# Minibinder variants against a bS18 acetyltransferase

The target was [ribosomal protein bS18]-alanine N-acetyltransferase from a Porticoccaceae bacterium.

Target sequence: MSHSERDSNSFSLEKLRKTHLPIIWDMQKSEPYITWSERQFVESYDNVYVLLSGNNEIVGFTAILETPPDAEIHNLFICNELRGRGVGKILLKQAIQMMSAEVENLYLEVSEDNNIAIALYKSLGFEEIGARKNYYRKGSTSSNAIIMHLLI

Starting binder: MKLRLLYQQEHALLRAAFRVGRRRGVEILSVFDMISLIKQYFREVAERNGDPDEYDGPVDLDELEREIVKRLSPRLREIFREVVREARR

Computed backbone of the complex, before any changes:
Amino acid sequence: MSHSERDSNSFSLEKLRKTHLPIIWDMQKSEPYITWSERQFVESYDNVYVLLSGNNEIVGFTAILETPPDAEIHNLFICNELRGRGVGKILLKQAIQMMSAEVENLYLEVSEDNNIAIALYKSLGFEEIGARKNYYRKGSTSSNAIIMHLLI
Amino acid sequence: MKLRLLYQQEHALLRAAFRVGRRRGVEILSVFDMISLIKQYFREVAERNGDPDEYDGPVDLDELEREIVKRLSPRLREIFREVVREARR
Repeated sequence: MSHSERDSNSFSLEKLRKTHLPIIWDMQKSEPYITWSERQFVESYDNVYVLLSGNNEIVGFTAILETPPDAEIHNLFICNELRGRGVGKILLKQAIQMMSAEVENLYLEVSEDNNIAIALYKSLGFEEIGARKNYYRKGSTSSNAIIMHLLI
Repeated sequence: MKLRLLYQQEHALLRAAFRVGRRRGVEILSVFDMISLIKQYFREVAERNGDPDEYDGPVDLDELEREIVKRLSPRLREIFREVVREARR
């Protein structure tokens, strides 16, 4: 059998569970800006989806708050090696399929300057519905947040 | 910059904002006025702690309510107080 190259781009999305902790711990060795304690996983357990590679590594995640009929995407992360390769779209398409069937409205906030993310969301059918001033503390750049909506 | 996950209190407040907003007929952009201020409050808490993994205490919801209410339109103030009450359950 030599079709492993076809499976190398295979991804599976799973809802975060305790069994993911050893995988996340191994991943943190190579992605130091993702530092999750066991407590953070317990506190976030209900709304995180993790994207696994064919090698059973976590290569991305999204955090989605679900309160049907509404939901909001809080985070989307894709590891550096996979950015710009359409993996964010794969992750979000799978997350939308896995959300509660009662969710009808998916929202997100994104910086108006984040053109890559805005293009990704538009490619999934999100539309801009408004903007909010999103000012941070001195020393950070400030920008407006764009509110986007997807009807499911 | 480190990615942070929602704290349980933040998650509860955001869920309550959506639920109370729908129950009270609040337009979605006005719900996001409340949501954005909640997120800003917790972001500032996380920044003061320097490391989200070391933040172990619950946020004082009475203080959070007072600070956020000041930044809301008069119409949203009583709605936000209801959001905080809902989140305590």

All structures and binding outcomes here were computed, and none was measured.

## Arginine 19 to glutamine, arginine 48 to serine

Arg19, in the binder's first helix, rested against target Thr67, while Arg48, in the second, had no lasting partner. The pair of mutations was predicted to be harmless but no improvement, so the starting design remained the parent. Neither new residue held a contact, though binder Arg15 gained a hydrogen bond to the target's Glu66 backbone. Both arginines seemed dispensable.

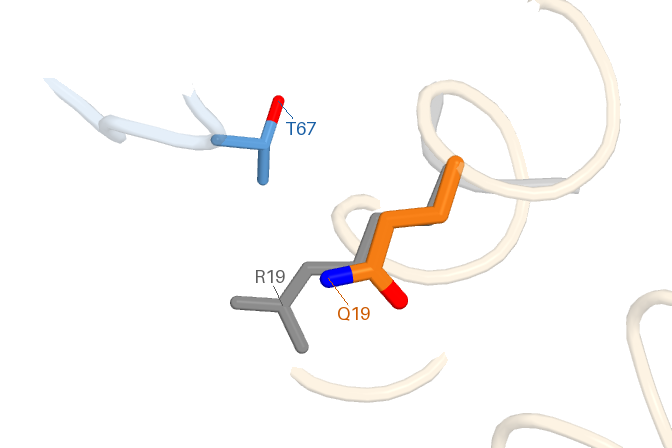
Arginine 19 to glutamine near Thr67, with the old side chain gray, the new one orange and target residues blue. The close-ups each come from a single predicted structure, whose polar contacts are dashed; the text follows the consensus of the predictions, so the two can differ.

## Leucine 29 to glutamate

Leu29, in the binder's second helix, lay against target Ile129 and Gly130. This mutation was expected to reduce affinity sharply and was dropped. The binder could no longer be placed reliably, perhaps because a carboxylate is costly to shield from water against a nonpolar patch.

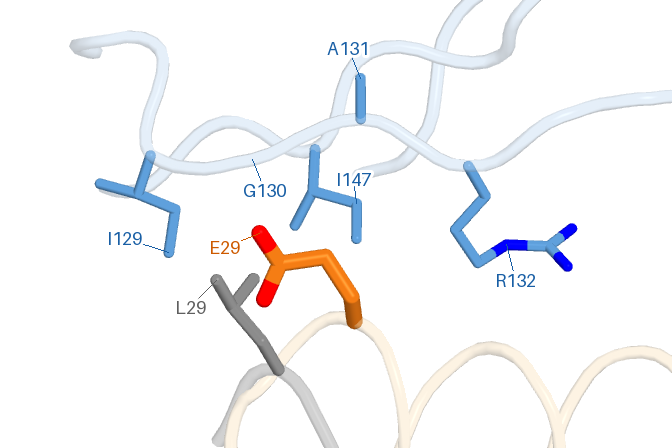
Leucine 29 to glutamate, with target Ile129, Gly130, Arg132 and neighbors.

## Tyrosine 7 to tryptophan

Tyr7, early in the binder's first helix, made no persistent target contact. Tryptophan was predicted to be helpful, and this variant became the parent. The indole only grazed target Gln40, but binder Lys2 reached target Thr35, and binder Leu3 and His11 formed hydrogen bonds with target Tyr33 (backbone to backbone) and Asn47, respectively. The benefit may have come from reseating this end of the binder.

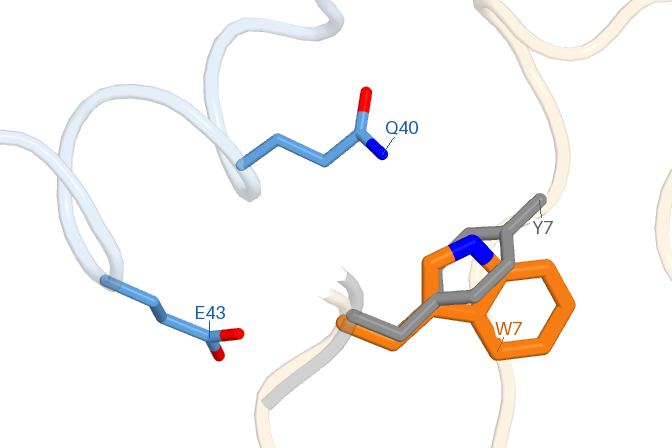
Tyrosine 7 to tryptophan, with target Gln40 and Glu43.

## Leucine 5 to glycine, histidine 11 to glutamine

Leu5, in the binder's opening loop, touched target Trp36 and Gln40. His11, in the first helix, hydrogen-bonded to target Asn47 and leaned on Leu65. Together the mutations were expected to enhance affinity, making this the new parent.

The binder shifted. Gly5 only brushed target Glu43, while Gln11 kept the Leu65 contact and hydrogen-bonded to Ser44, Asn47 and the Glu43 backbone. Binder Leu6 and Trp7 also bonded to Glu43 through their backbones, and Trp7 met target Arg39. The Lys2 and Leu3 contacts disappeared, as did a bond from Leu6 to target Ser44. Glutamine's flexible amide, both donor and acceptor, plausibly suited this polar site, though glycine's share was unresolved.

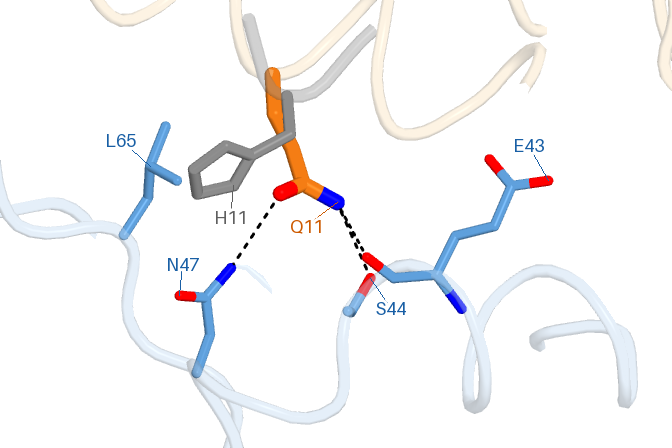
Histidine 11 to glutamine, with target Glu43, Ser44, Asn47 and Leu65.

## Isoleucine 35 to aspartate, leucine 37 to isoleucine

In the binder's second helix, Ile35 skimmed target Glu72 and Leu37 had no steady partner. Predicted to be very harmful, the variant was discarded. Asp35 formed a salt bridge with target Arg132 but sat near Glu109, which lost its contacts with binder Phe32 and Ser36. Charge repulsion was a likely cause, although Ile37, still without a target contact, might have disturbed the fold.

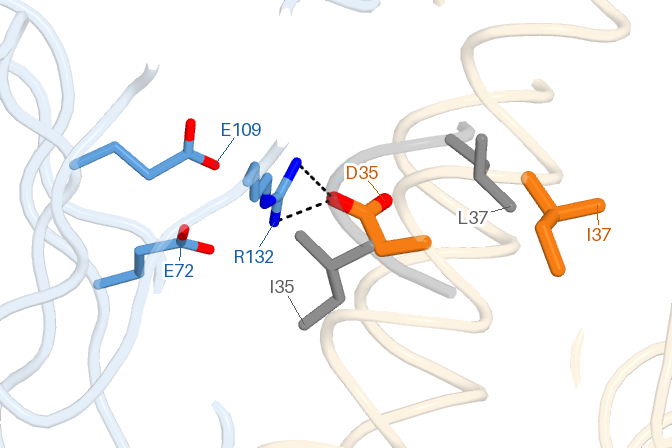
Isoleucine 35 to aspartate and leucine 37 to isoleucine, with target Glu72, Glu109 and Arg132.

## Phenylalanine 32 to isoleucine, lysine 39 to arginine

Phe32, in the binder's second helix, nestled among target Glu72, Tyr107, Glu109 and Ile147. Two turns along, Lys39 formed salt bridges with both glutamates. A large drop in affinity was expected, and the parent stayed. Arg39 preserved both bridges, whereas Ile32 reached only Tyr107 and Ile147. That pointed toward the missing ring, without clearing the bulkier arginine.

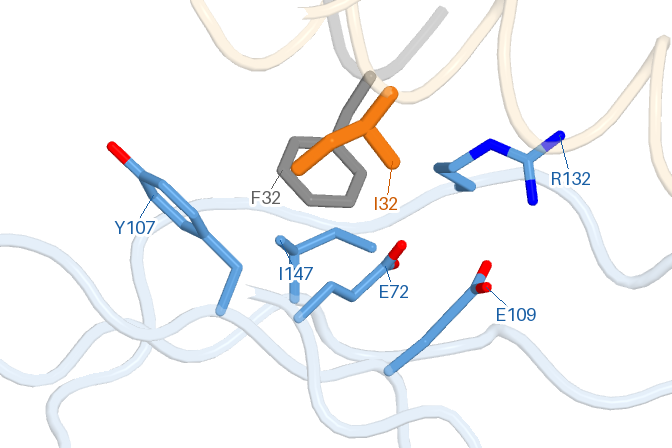
Phenylalanine 32 to isoleucine, with target Glu72, Tyr107, Glu109 and Ile147.

## Phenylalanine 32 to tryptophan, lysine 39 to phenylalanine

These mutations again replaced the binder's ring beside target Tyr107 and its lysine between Glu72 and Glu109. The combination was predicted to be strongly harmful and was not kept. Trp32 retained the old contacts, added target Leu108 and hydrogen-bonded to Glu109. Phe39, however, traded the salt bridges for contact with target His74, and binder Leu6 and Trp7 lost their bonds to Glu43. Extra packing apparently could not replace the charge, or tryptophan was itself too large.

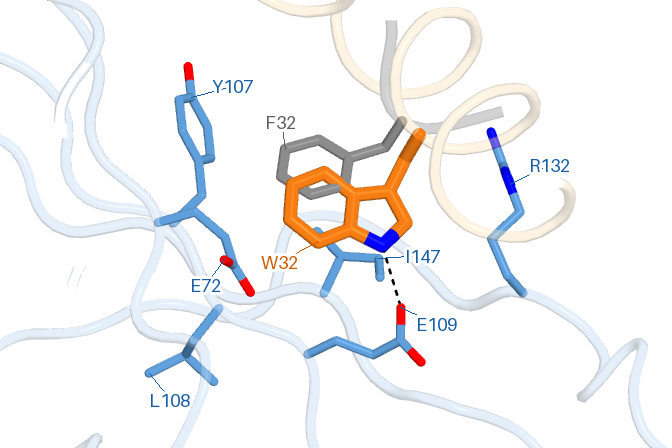
Phenylalanine 32 to tryptophan, with target Tyr107, Leu108, Glu109 and neighbors.

## Leucine 29 to alanine, serine 36 to glycine

Binder Leu29 covered target Ile129 and Gly130, while Ser36, in the same helix, hydrogen-bonded to Glu109 and touched Arg132. Expected affinity was essentially unchanged, so the parent stood. Ala29 lost contact and Gly36 hardly reached Arg132, but binder Ile28 picked up Ile129. The earlier glutamate at 29 had therefore probably suffered more from its charge than from leucine's absence.

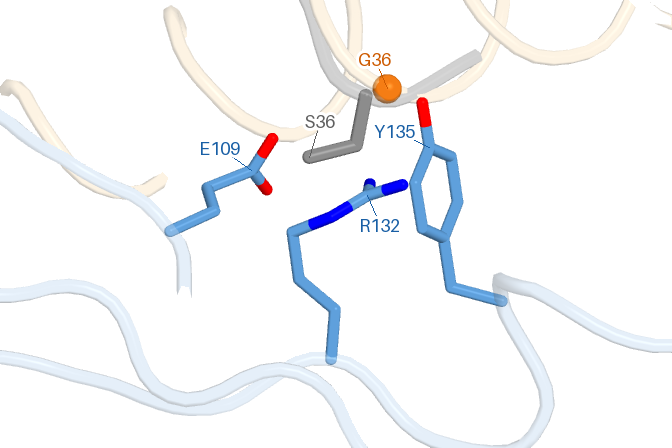
Serine 36 to glycine, with target Glu109, Arg132 and Tyr135.

## Glutamine 11 to methionine

Binder Gln11 touched target Leu65 and hydrogen-bonded to Glu43, Ser44 and Asn47. Methionine was expected to reduce affinity, and glutamine stayed. Met11 touched target His74 instead, and binder Leu6, Trp7 and Phe18 each lost a contact. With similar length but no amide, methionine suggested that hydrogen bonding was what mattered here.

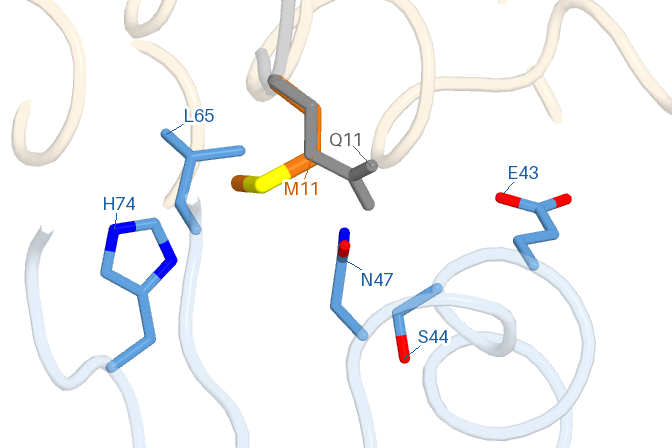
Glutamine 11 to methionine, with target Glu43, Ser44, Asn47, Leu65 and His74.

## Phenylalanine 18 to lysine, glutamate 47 to tryptophan

Phe18, in the binder's first helix, spanned target Thr67, Asp70, Glu72 and Tyr107. Glu47, in the second, lightly touched target Arg137. The prediction was severely harmful, and both mutations were dropped. No dependable binding arrangement emerged. Despite the nearby acids, this site may need nonpolar packing more than charge, but tryptophan could also have been responsible.

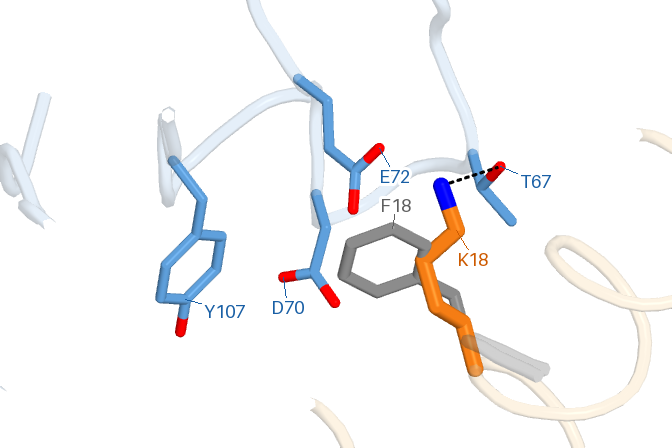
Phenylalanine 18 to lysine, with target Thr67, Asp70, Glu72 and Tyr107.

## Arginine 22 to valine, lysine 39 to leucine

Arg22, in the binder's first helix, lay against target Pro69 and paired with Asp70. Binder Lys39 bridged Glu72 and Glu109. This variant was expected to reduce affinity greatly and was set aside. Its placement became uncertain, plausibly because neither hydrocarbon side chain could balance the target's acids.

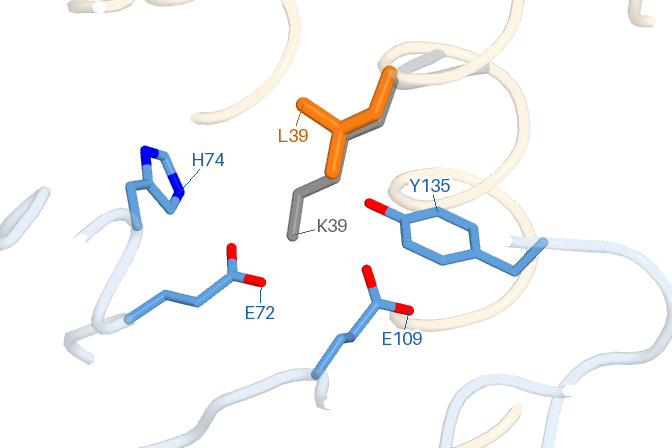
Lysine 39 to leucine, overlaid on the parent's pose, with target Glu72, His74, Glu109 and Tyr135.

## Glutamine 8 to arginine

Gln8, in the binder's first helix, touched target Glu43 and bonded to it through its own backbone. Arginine was predicted to be neutral and was not adopted. Both interactions survived and no salt bridge appeared, consistent with a position working mainly through its backbone.

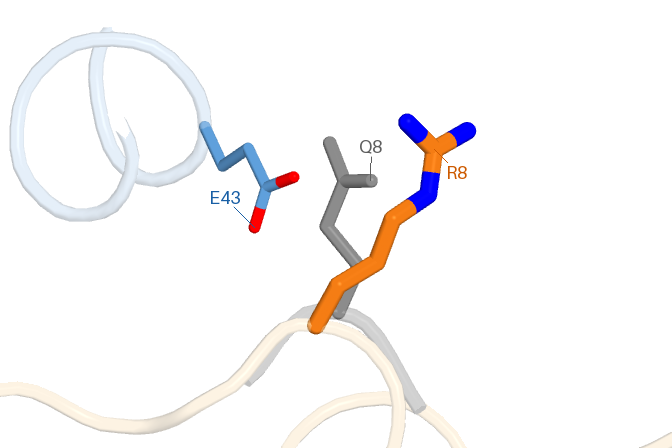
Glutamine 8 to arginine, beside target Glu43.

## Lysine 39 to asparagine

The binder's link to target Glu72 and Glu109 was this time mutated alone. Asparagine was predicted to be harmful, so lysine remained. Asn39 hydrogen-bonded to target Arg132 and Tyr135 instead, while binder Gln11, Phe18 and Ser36 each lost an interaction. A short, neutral amide seemed a poor substitute for a long cation between two carboxylates.

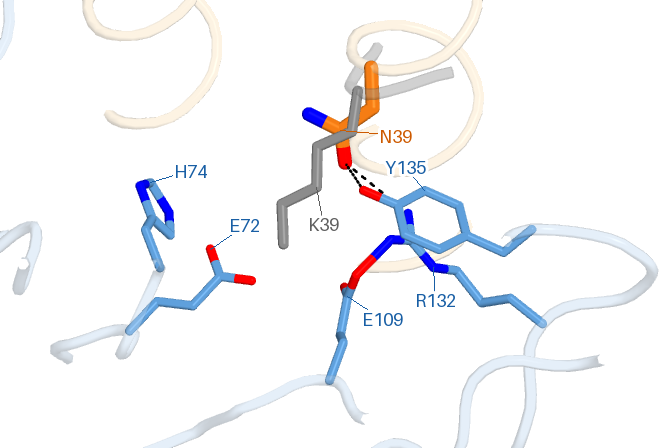
Lysine 39 to asparagine, with target Glu72, Glu109, Arg132 and Tyr135.

## Phenylalanine 32 to proline, serine 36 to glutamate

Binder Phe32 sat against target Glu72, Tyr107, Glu109 and Ile147, and Ser36 bonded to Glu109. Affinity was expected to fall steeply, and the parent was retained. The complex had no trustworthy geometry. Proline could have both removed packing and kinked the helix, while glutamate might have repelled Glu109.

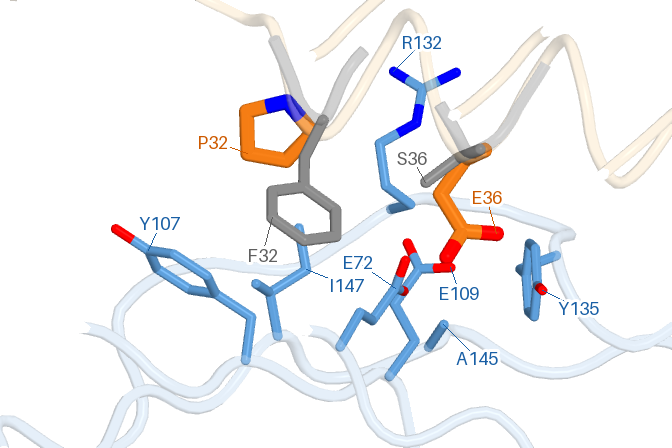
Phenylalanine 32 to proline and serine 36 to glutamate, overlaid on the parent's pose, with target Tyr107, Glu109, Arg132 and neighbors.

## Phenylalanine 18 to methionine, serine 36 to isoleucine

Binder Phe18 contacted target Thr67, Asp70, Glu72 and Tyr107, while Ser36 met Glu109 and Arg132. Predicted to be harmless but no better, the pair was not carried forward. Met18 kept Thr67 and Tyr107, Ile36 kept Arg132, and binder Leu29 gained a backbone hydrogen bond to Arg132. Neither the ring at 18 nor the hydroxyl at 36 appeared essential.

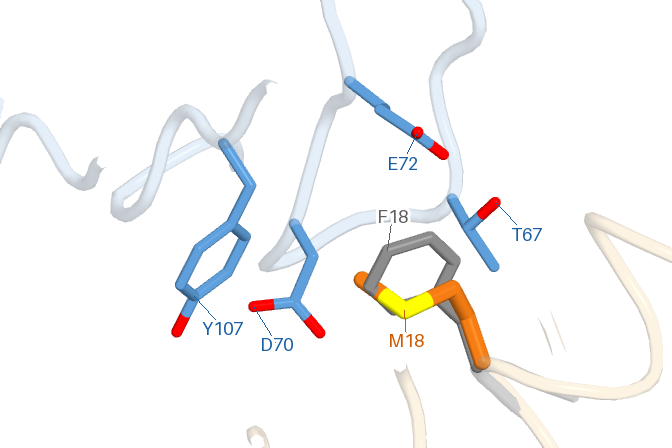
Phenylalanine 18 to methionine, with target Thr67, Asp70, Glu72 and Tyr107.

## Arginine 19 to valine, lysine 39 to isoleucine

Binder Arg19 adjoined target Thr67, and Lys39 paired with Glu72 and Glu109. The mutations were expected to reduce affinity substantially and were rejected. Val19 still touched Thr67, but Ile39 found no partner, the binder moved, and Leu6 and Trp7 lost their bonds to target Glu43. Since position 19 had tolerated glutamine, losing lysine was the likelier cause.

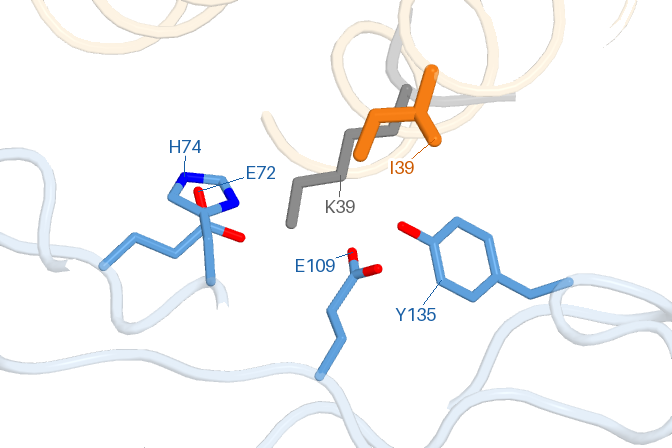
Lysine 39 to isoleucine, with target Glu72, His74, Glu109 and Tyr135.

## The final design

The best design carried leucine 5 to glycine, tyrosine 7 to tryptophan and histidine 11 to glutamine. It was expected to enhance affinity over the start, and its interface was modelled with confidence.

Final binder: MKLRGLWQQEQALLRAAFRVGRRRGVEILSVFDMISLIKQYFREVAERNGDPDEYDGPVDLDELEREIVKRLSPRLREIFREVVREARR

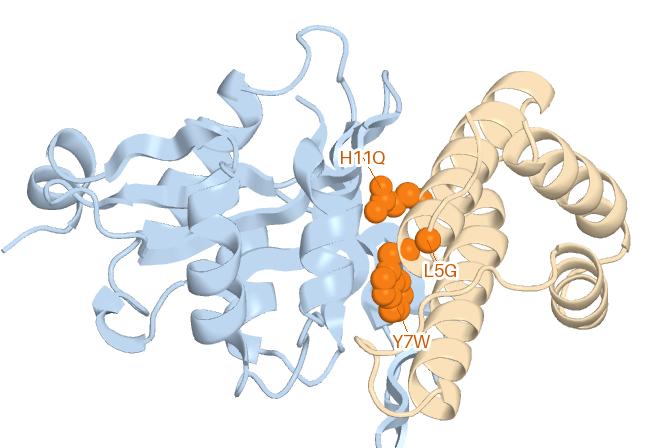
The final complex, with the target pale blue, the binder pale orange and side chains that differ from the start as orange spheres.

## What the predictions favored

At the start of the binder's first helix, the predictions favored tryptophan at 7, backbone bonds from positions 6 to 8 to target Glu43, and glutamine at 11 beside Ser44 and Asn47. Further along, they accepted phenylalanine or methionine at 18 against target Thr67 and Tyr107. Binder Arg22 paired with Asp70, though its value was never isolated.

In the second helix, they favored lysine at 39 between target Glu72 and Glu109, and phenylalanine at 32 against Tyr107 and Ile147, although position 32 was never mutated alone. Binder positions 8, 19, 29, 36 and 48 tolerated some substitutions. The changes to avoid were an acid at 29, methionine at 11 and loss of the charge at 39. Paired mutations also cautioned against lysine at 18, proline at 32 and acids at 35 or 36, near the target's Glu109.